Client: The target is 2-amino-4-hydroxy-6-hydroxymethyldihydropteridine pyrophosphokinase from Rikenellaceae.

Target sequence: MLLLGGNLGDRAAVLAAARSRIAAAVGPLLLVSREYETEPWGAFADGEKRQPFMNQAVVAETDAAPEEVLDIIQQIERELGRPEHRPEYGAAGERIYRCRTIDIDILFYDSEIIDTERLKVPHPRFAERLFALEPAAEIRPGYVHPGLKISLKELFNSILLGDSQ

Starting minibinder: GVTVFDNDRWRLTTYTIERGGRRYSLSIVKFKNSDPAEGPPTLVIIRDVAGNVVMSAAFRNMTTDDPDEAYDLVLEAVRRR

Modelled complex:
Amino acid sequence: MLLLGGNLGDRAAVLAAARSRIAAAVGPLLLVSREYETEPWGAFADGEKRQPFMNQAVVAETDAAPEEVLDIIQQIERELGRPEHRPEYGAAGERIYRCRTIDIDILFYDSEIIDTERLKVPHPRFAERLFALEPAAEIRPGYVHPGLKISLKELFNSILLGDSQ
Amino acid sequence: GVTVFDNDRWRLTTYTIERGGRRYSLSIVKFKNSDPAEGPPTLVIIRDVAGNVVMSAAFRNMTTDDPDEAYDLVLEAVRRR
């Protein structure tokens, strides 16, 4: 299971490009969550237009080893996350600036527990992140976290209750 | 009966408790690398003798390590829904 995230540019288009590249390089997508937008928390005094993050979880079928999947997603991140920072100038000589950012995380790889210098699976911050929990619990509610031994649905509900405390 | 599982991501301590003549397993999970701006650093999971999760909740400000107090905190959190 992979988590996609973006907060710059056309986020829906960037997520769609990421899904297409994952399907081609990792394997066919078996499950795709909705796209979830994280509302800006406490954004009362921000005069700058901020785009919330948009997150999506996907399940891909693959024969690639976990470290091979990591190599592939890092390459996709570089290709889609490379900003076109070539100077563009408007009619008044002002600089036009464009940037695309995509993050792709490995949340789970089957029921494996991997803890190496390079790769930690399940993702070490997964249980702490509502923006990862919600999309993952949508597409795999009955999946049991291999370390915590609790279903994603139950884990998501527990985190939601804790935020109201 | 206390059991401890400890890794670089979290510490999980499991207690046996009794309530209403029934035995439960209560696990307290402390996340080691939690960002306070993201998720609650403490998760409590309560299981029956068959291993089924009967209640669970996360907490930002739980300071107790007493399993009986943790049980009451989870029960209160679930009842507030």

Consultant: Every structure and binding outcome here is a computer prediction, not a measurement.

Client: What does the binder mutation p.Pro40Val do as a first step?

Consultant: Predicted affinity is essentially unchanged, so the parent sequence stays. Pro40, in a binder loop, rests against target Ile159. Valine only grazes target Ile159 and Glu128, while binder Leu43 gains contact with target Leu155, which may compensate.

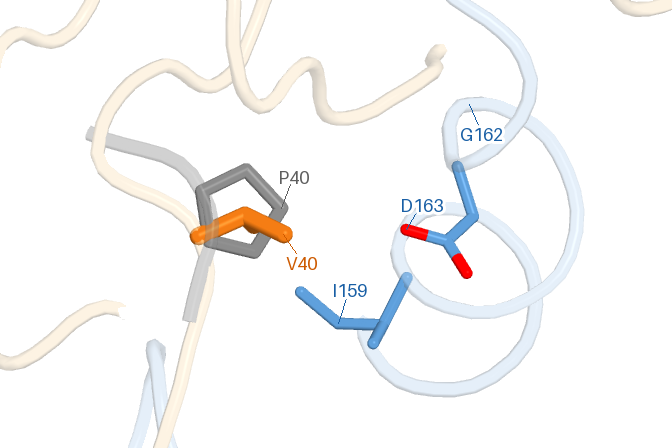
The p.Pro40Val site near target Ile159, Gly162 and Asp163, with the old side chain gray, the new one orange and target residues blue. The close-ups each come from a single predicted structure, whose polar contacts are dashed; a bond that most other predictions lack is treated as absent in the text.

Client: What about p.Phe31Asn together with p.Ala77Ser?

Consultant: The pair is predicted to bind worse and is dropped. Phe31, on the binder's third strand, lies against target Ala127 and Glu128, whereas Ala77, on its helix, only brushes target Leu161 and Gln165. Lost aromatic packing is the likelier cause, but the mutations come together and the variant cannot be placed reliably.

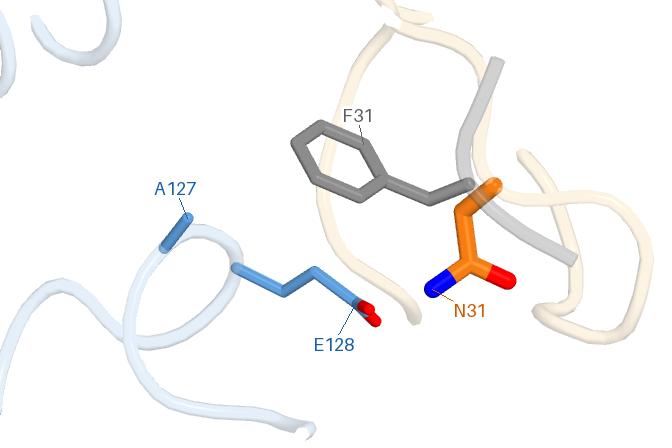
The p.Phe31Asn mutation laid onto the parent's pose, beside target Ala127 and Glu128.

Client: How does p.Glu38Tyr fare?

Consultant: It is disfavored by the calculation, and the parent sequence stands. The binder's loop residue Glu38 forms salt bridges with target Arg125 and Arg129. Neutral tyrosine cannot supply that charge pairing, which may explain the result, though its own placement is uncertain.

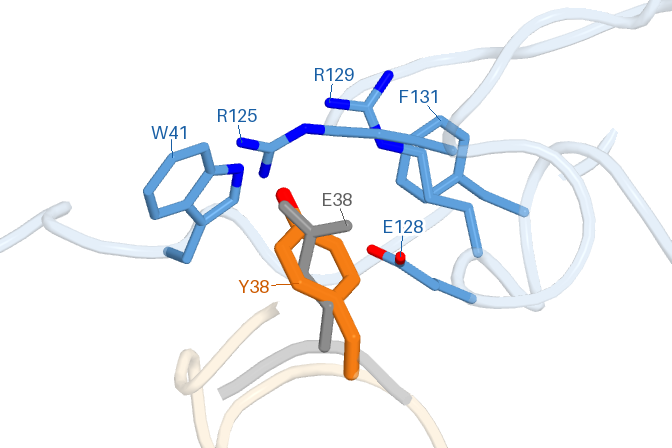
The p.Glu38Tyr site with target Trp41, Arg125, Glu128, Arg129 and Phe131.

Client: And p.Phe31Arg by itself?

Consultant: Predicted affinity decreases, so the binder keeps Phe31. Arginine could in principle pair with target Glu128, but no dependable binding arrangement emerges. This step isolates the position and suggests that the surface at target Ala127 and Glu128 prefers a flat, nonpolar ring to a flexible, charged chain.

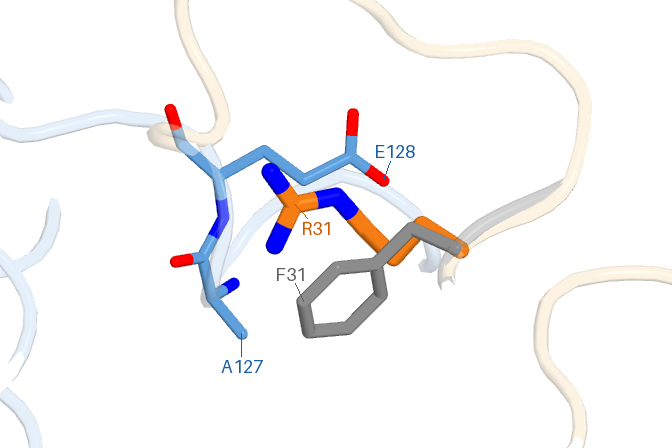
The p.Phe31Arg mutation laid onto the parent's pose, beside target Ala127 and Glu128.

Client: What happens with p.Arg9Ala?

Consultant: It is predicted to bind better and becomes the parent sequence. This binder loop position touches target Pro124 with either side chain, and binder Ala37 now meets target Trp41. Alanine seems sufficient for the packing, and removing a positive charge near target Lys120 and Arg125 may also help.

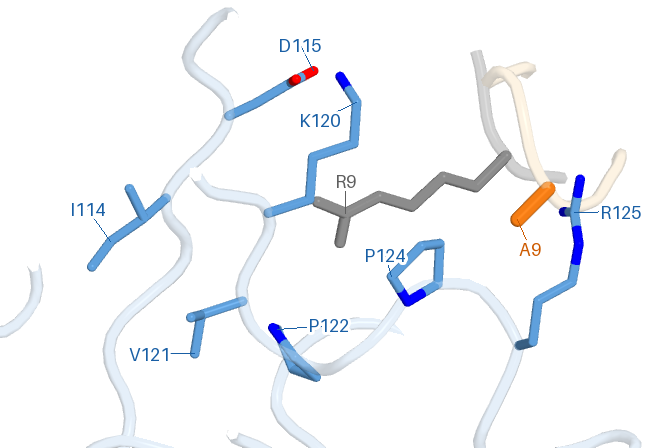
The p.Arg9Ala site with target residues including Asp115, Lys120, Pro124 and Arg125.

Client: What comes of combining p.Lys32Asp and p.Gly39Ala?

Consultant: The calculation disfavors them, and neither is kept. Both sit in a binder loop. Gly39 has a backbone hydrogen bond to the backbone of target Glu128 that alanine loses, perhaps because it allows fewer loop shapes. Lys32 has no lasting contact, and aspartate scarcely reaches target Arg125. Binder Ala37 also leaves target Trp41, and binder Glu38 loses its salt bridge to target Arg129, though it escapes the like charge of target Glu128. Neither mutation can be blamed alone.

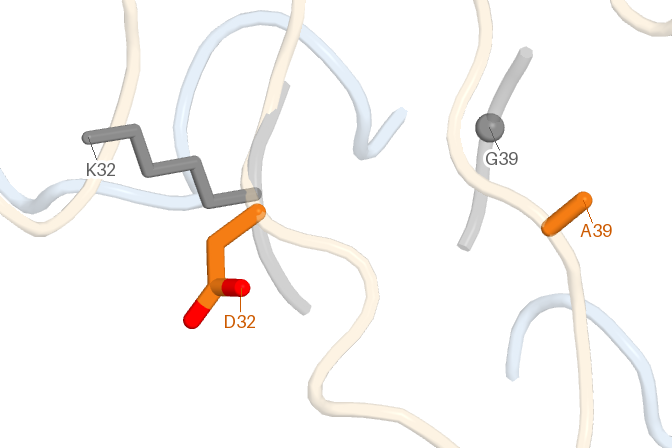
The p.Gly39Ala and p.Lys32Asp sites, with the old binder laid onto the new pose and no target residue close enough to draw.

Client: How about p.Val29Trp with p.Arg80Gly?

Consultant: Predicted affinity decreases sharply, so the parent sequence is retained. Val29, on the binder's third strand, sits against target Leu148, while Arg80, on its helix, just skims target Gln165. Tryptophan may be too bulky for valine's space, and glycine may loosen the helix end. With no trustworthy structure for the variant, both remain guesses.

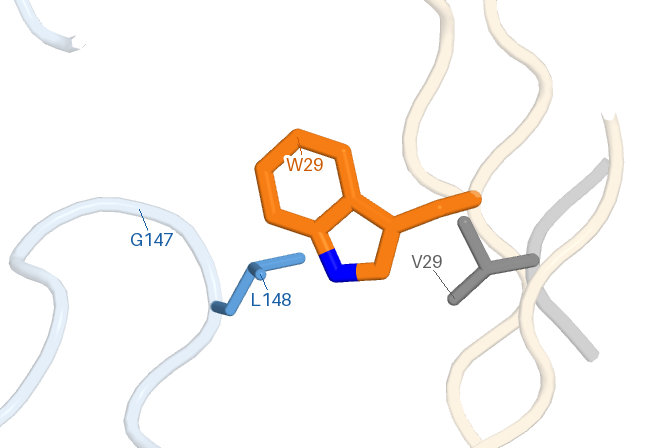
The p.Val29Trp site with target Gly147 and Leu148.

Client: What do p.Trp10Tyr and p.Leu12Met do together?

Consultant: They are favored by the calculation, and both carry forward. On the binder's second strand, Trp10 covers target Gly147 and Leu148, while Leu12 hardly reaches that leucine. Afterward, Tyr10 and Met12 both press against it. A smaller ring and a flexible neighbor may fit this hydrophobic spot better, even though binder Ala58 loses its backbone hydrogen bond with target Ser158.

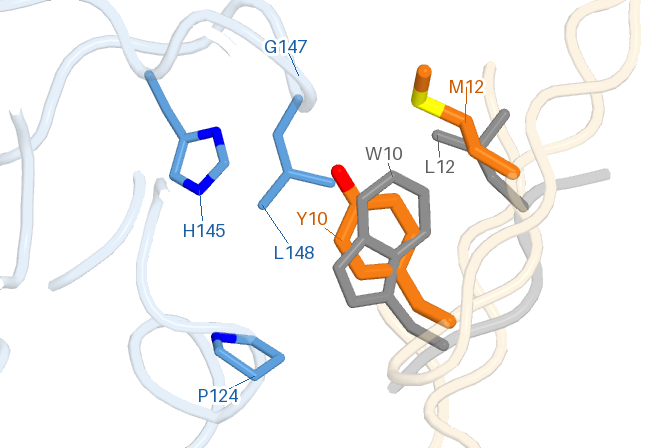
The p.Trp10Tyr and p.Leu12Met sites with target Pro124, His145, Gly147 and Leu148.

Client: And the step with p.Asp8Ser and p.Ala58Gln?

Consultant: Predicted affinity increases, and both join the parent sequence. In a binder loop, Asp8's salt bridge to target Lys120 gives way to a hydrogen bond from Ser8 to target Asp115, plausibly an easier neighbor for a neutral residue. On the binder's fifth strand, Gln58 keeps alanine's contact with target Ile159, hydrogen bonds to the backbone of target Ala127 and restores backbone pairing with target Ser158.

The binder also shifts. Its Pro41 and Leu43 settle against target Glu128 and Leu155, respectively, while its Ala37 leaves target Trp41 and its Glu38 parts from target Glu128 and Arg129. The credit belongs to the pair.

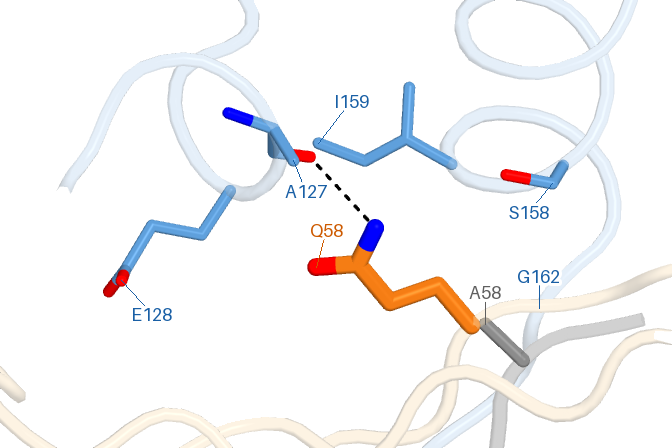
The p.Ala58Gln site with target Ala127, Glu128, Ser158, Ile159 and Gly162.

Client: What follows from p.Pro41Asn plus p.Ser56Leu?

Consultant: This variant is predicted to bind far worse and is set aside. On the binder's fourth strand, Asn41 loses proline's contact with target Glu128. On the fifth, Ser56's hydrogen bond to target Glu154 is replaced by leucine lying against target Glu154 and Ser158. Binder Asn33 and Leu43 lose their packing, although binder Glu38 and Pro40 gain some. Leucine may crowd the target helix, but its effect cannot be separated from asparagine's.

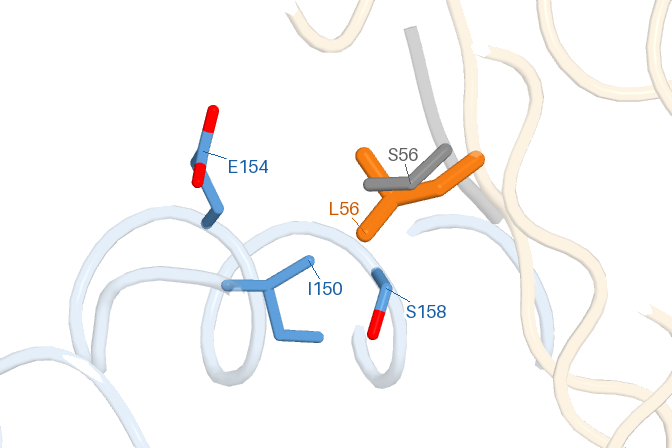
The p.Ser56Leu site with target Ile150, Glu154 and Ser158.

Client: What does p.Met12Ala do?

Consultant: The calculation is indifferent, so Met12 stays. In the current parent sequence, this binder strand residue only grazes target Gly147, and alanine makes no persistent contact. Binder Val53 and Gln58 gain packing against target Ile150 and Ser158, respectively. The long methionine side chain appears dispensable here.

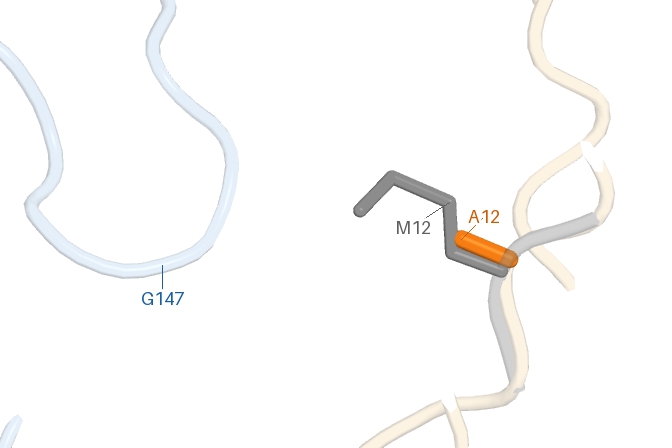
The p.Met12Ala site with target Gly147.

Client: And p.Ser56Ala?

Consultant: It is predicted to bind better and is carried forward. Alanine gives up the hydrogen bond to target Glu154 and only lightly touches target Ile150, Ser158 and Leu161. Binder Asn33 also loses a backbone hydrogen bond to target Arg125. However, binder Val53 now reaches target Ile150, and binder Gln58 adds packing and a hydrogen bond with target Ser158. A small nonpolar side chain may let the strand sit more snugly against the target helix.

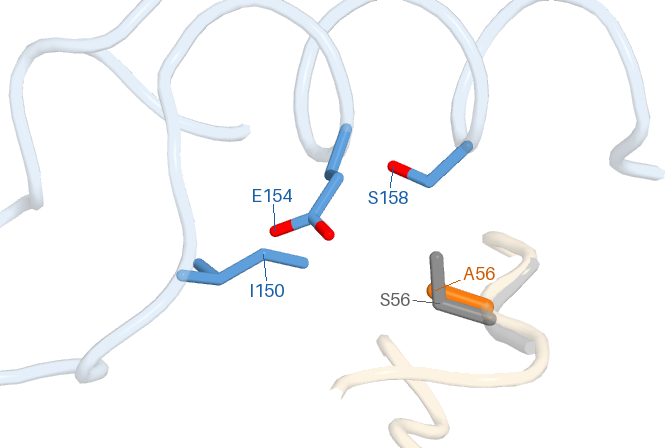
The p.Ser56Ala site with target Ile150, Glu154 and Ser158.

Client: How does p.Tyr10Asn compare?

Consultant: It is disfavored by the calculation, so the binder retains Tyr10. The ring lies against target Leu148, which the shorter, polar asparagine hardly touches. Binder Met12 picks up contact with that leucine, and binder Phe59 with target Gly162, but these apparently cannot replace the aromatic cover.

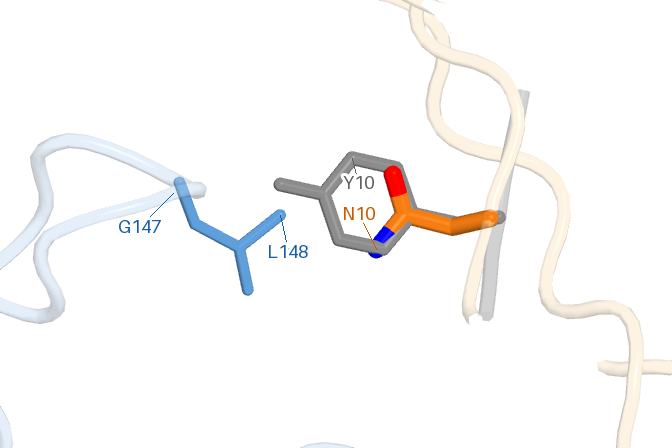
The p.Tyr10Asn site with target Gly147 and Leu148.

Client: What about p.Pro41Val?

Consultant: Predicted affinity increases, making this the parent sequence. The binder's fourth strand trades proline's contact with target Glu128 for valine's with target Ser164, and binder Phe59 comes against target Gly162. Valine generally suits a strand better than proline, which may help the sheet engage the target's C-terminal tail.

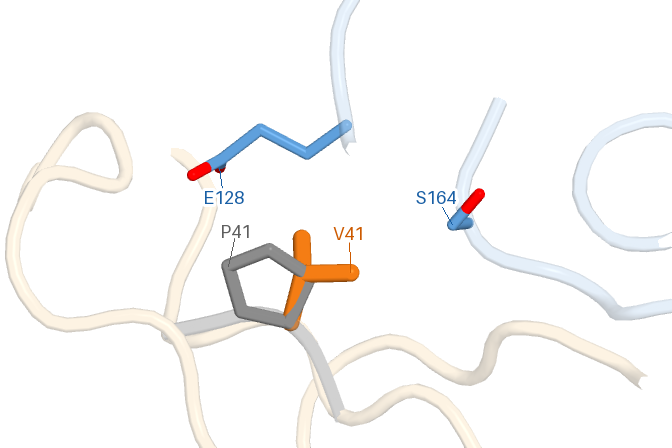
The p.Pro41Val site with target Glu128 and Ser164.

Client: What is the effect of p.Gln58His?

Consultant: Predicted binding holds about level, and the binder keeps Gln58. Histidine preserves the hydrogen bond to the backbone of target Ala127 and the packing against target Ser158 and Ile159. It gains a bond to the backbone of target Ile159 but loses backbone pairing with target Ser164. Binder Ala57 gains a bond to target Ser158, while binder Leu43 leaves target Leu155. These exchanges seem to balance.

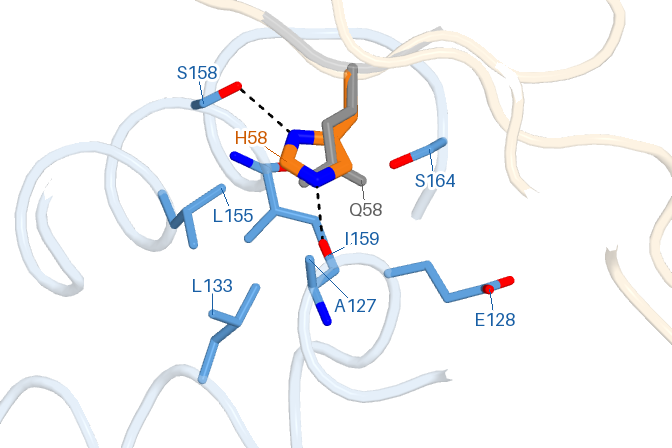
The p.Gln58His site with target residues including Ala127, Leu155, Ser158, Ile159 and Ser164.

Client: And p.Val53Tyr?

Consultant: It is predicted to bind about as well, leaving the parent sequence unchanged. Either residue in this binder loop rests on target Ile150 and Glu154, so the larger ring seems to add little.

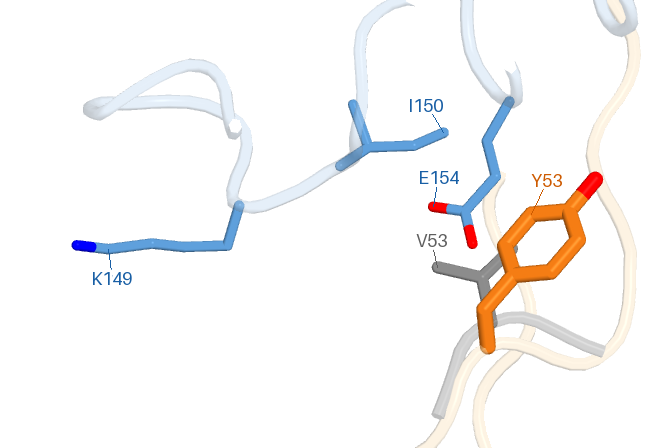
The p.Val53Tyr site with target Lys149, Ile150 and Glu154.

Client: Which design is best overall?

Consultant: The one carrying p.Asp8Ser, p.Arg9Ala, p.Trp10Tyr, p.Leu12Met, p.Pro41Val, p.Ser56Ala and p.Ala58Gln. It is predicted to bind far better than the start, with a confidently modelled interface.

Final sequence: GVTVFDNSAYRMTTYTIERGGRRYSLSIVKFKNSDPAEGPVTLVIIRDVAGNVVMAAQFRNMTTDDPDEAYDLVLEAVRRR

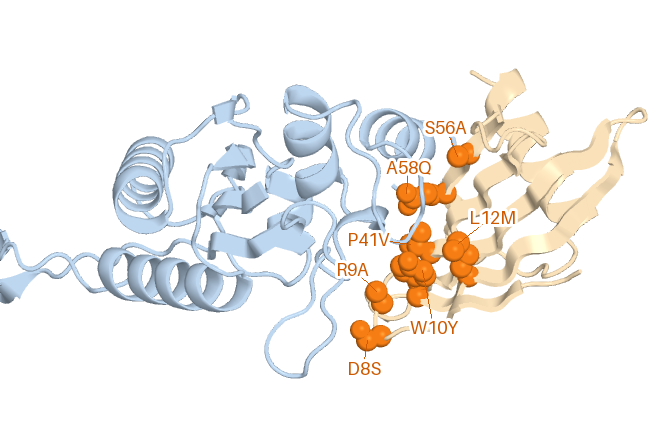
The whole final complex, with the target pale blue, the binder pale orange and side chains that differ from the start as orange spheres.

Client: What does this target want from a binder?

Consultant: The predictions favor nonpolar cover for target Leu148, Ile150 and Leu155, supplied by an aromatic ring at binder position 10 along with Val29, Leu43, Ile45 and either valine or tyrosine at 53. Binder Arg47 bonds to the target backbone alongside, and binder Phe31 covers target Ala127 and Glu128.

Toward the target's last helix and tail, they favor a small alanine at binder position 56, valine at 41, and a hydrogen bonding glutamine or histidine at 58, with binder Phe59 and Arg60 lining the tail. Near target Asp115, Lys120 and Pro124, small neutral residues suit binder positions 8 and 9.

They argue against polar replacements such as asparagine for the binder's ring at 10 or arginine at 31, and against tyrosine at 38 in the starting pose. Bulk at binder positions 29 and 56 and the loss of Gly39 also look risky, though that evidence comes only from paired mutations.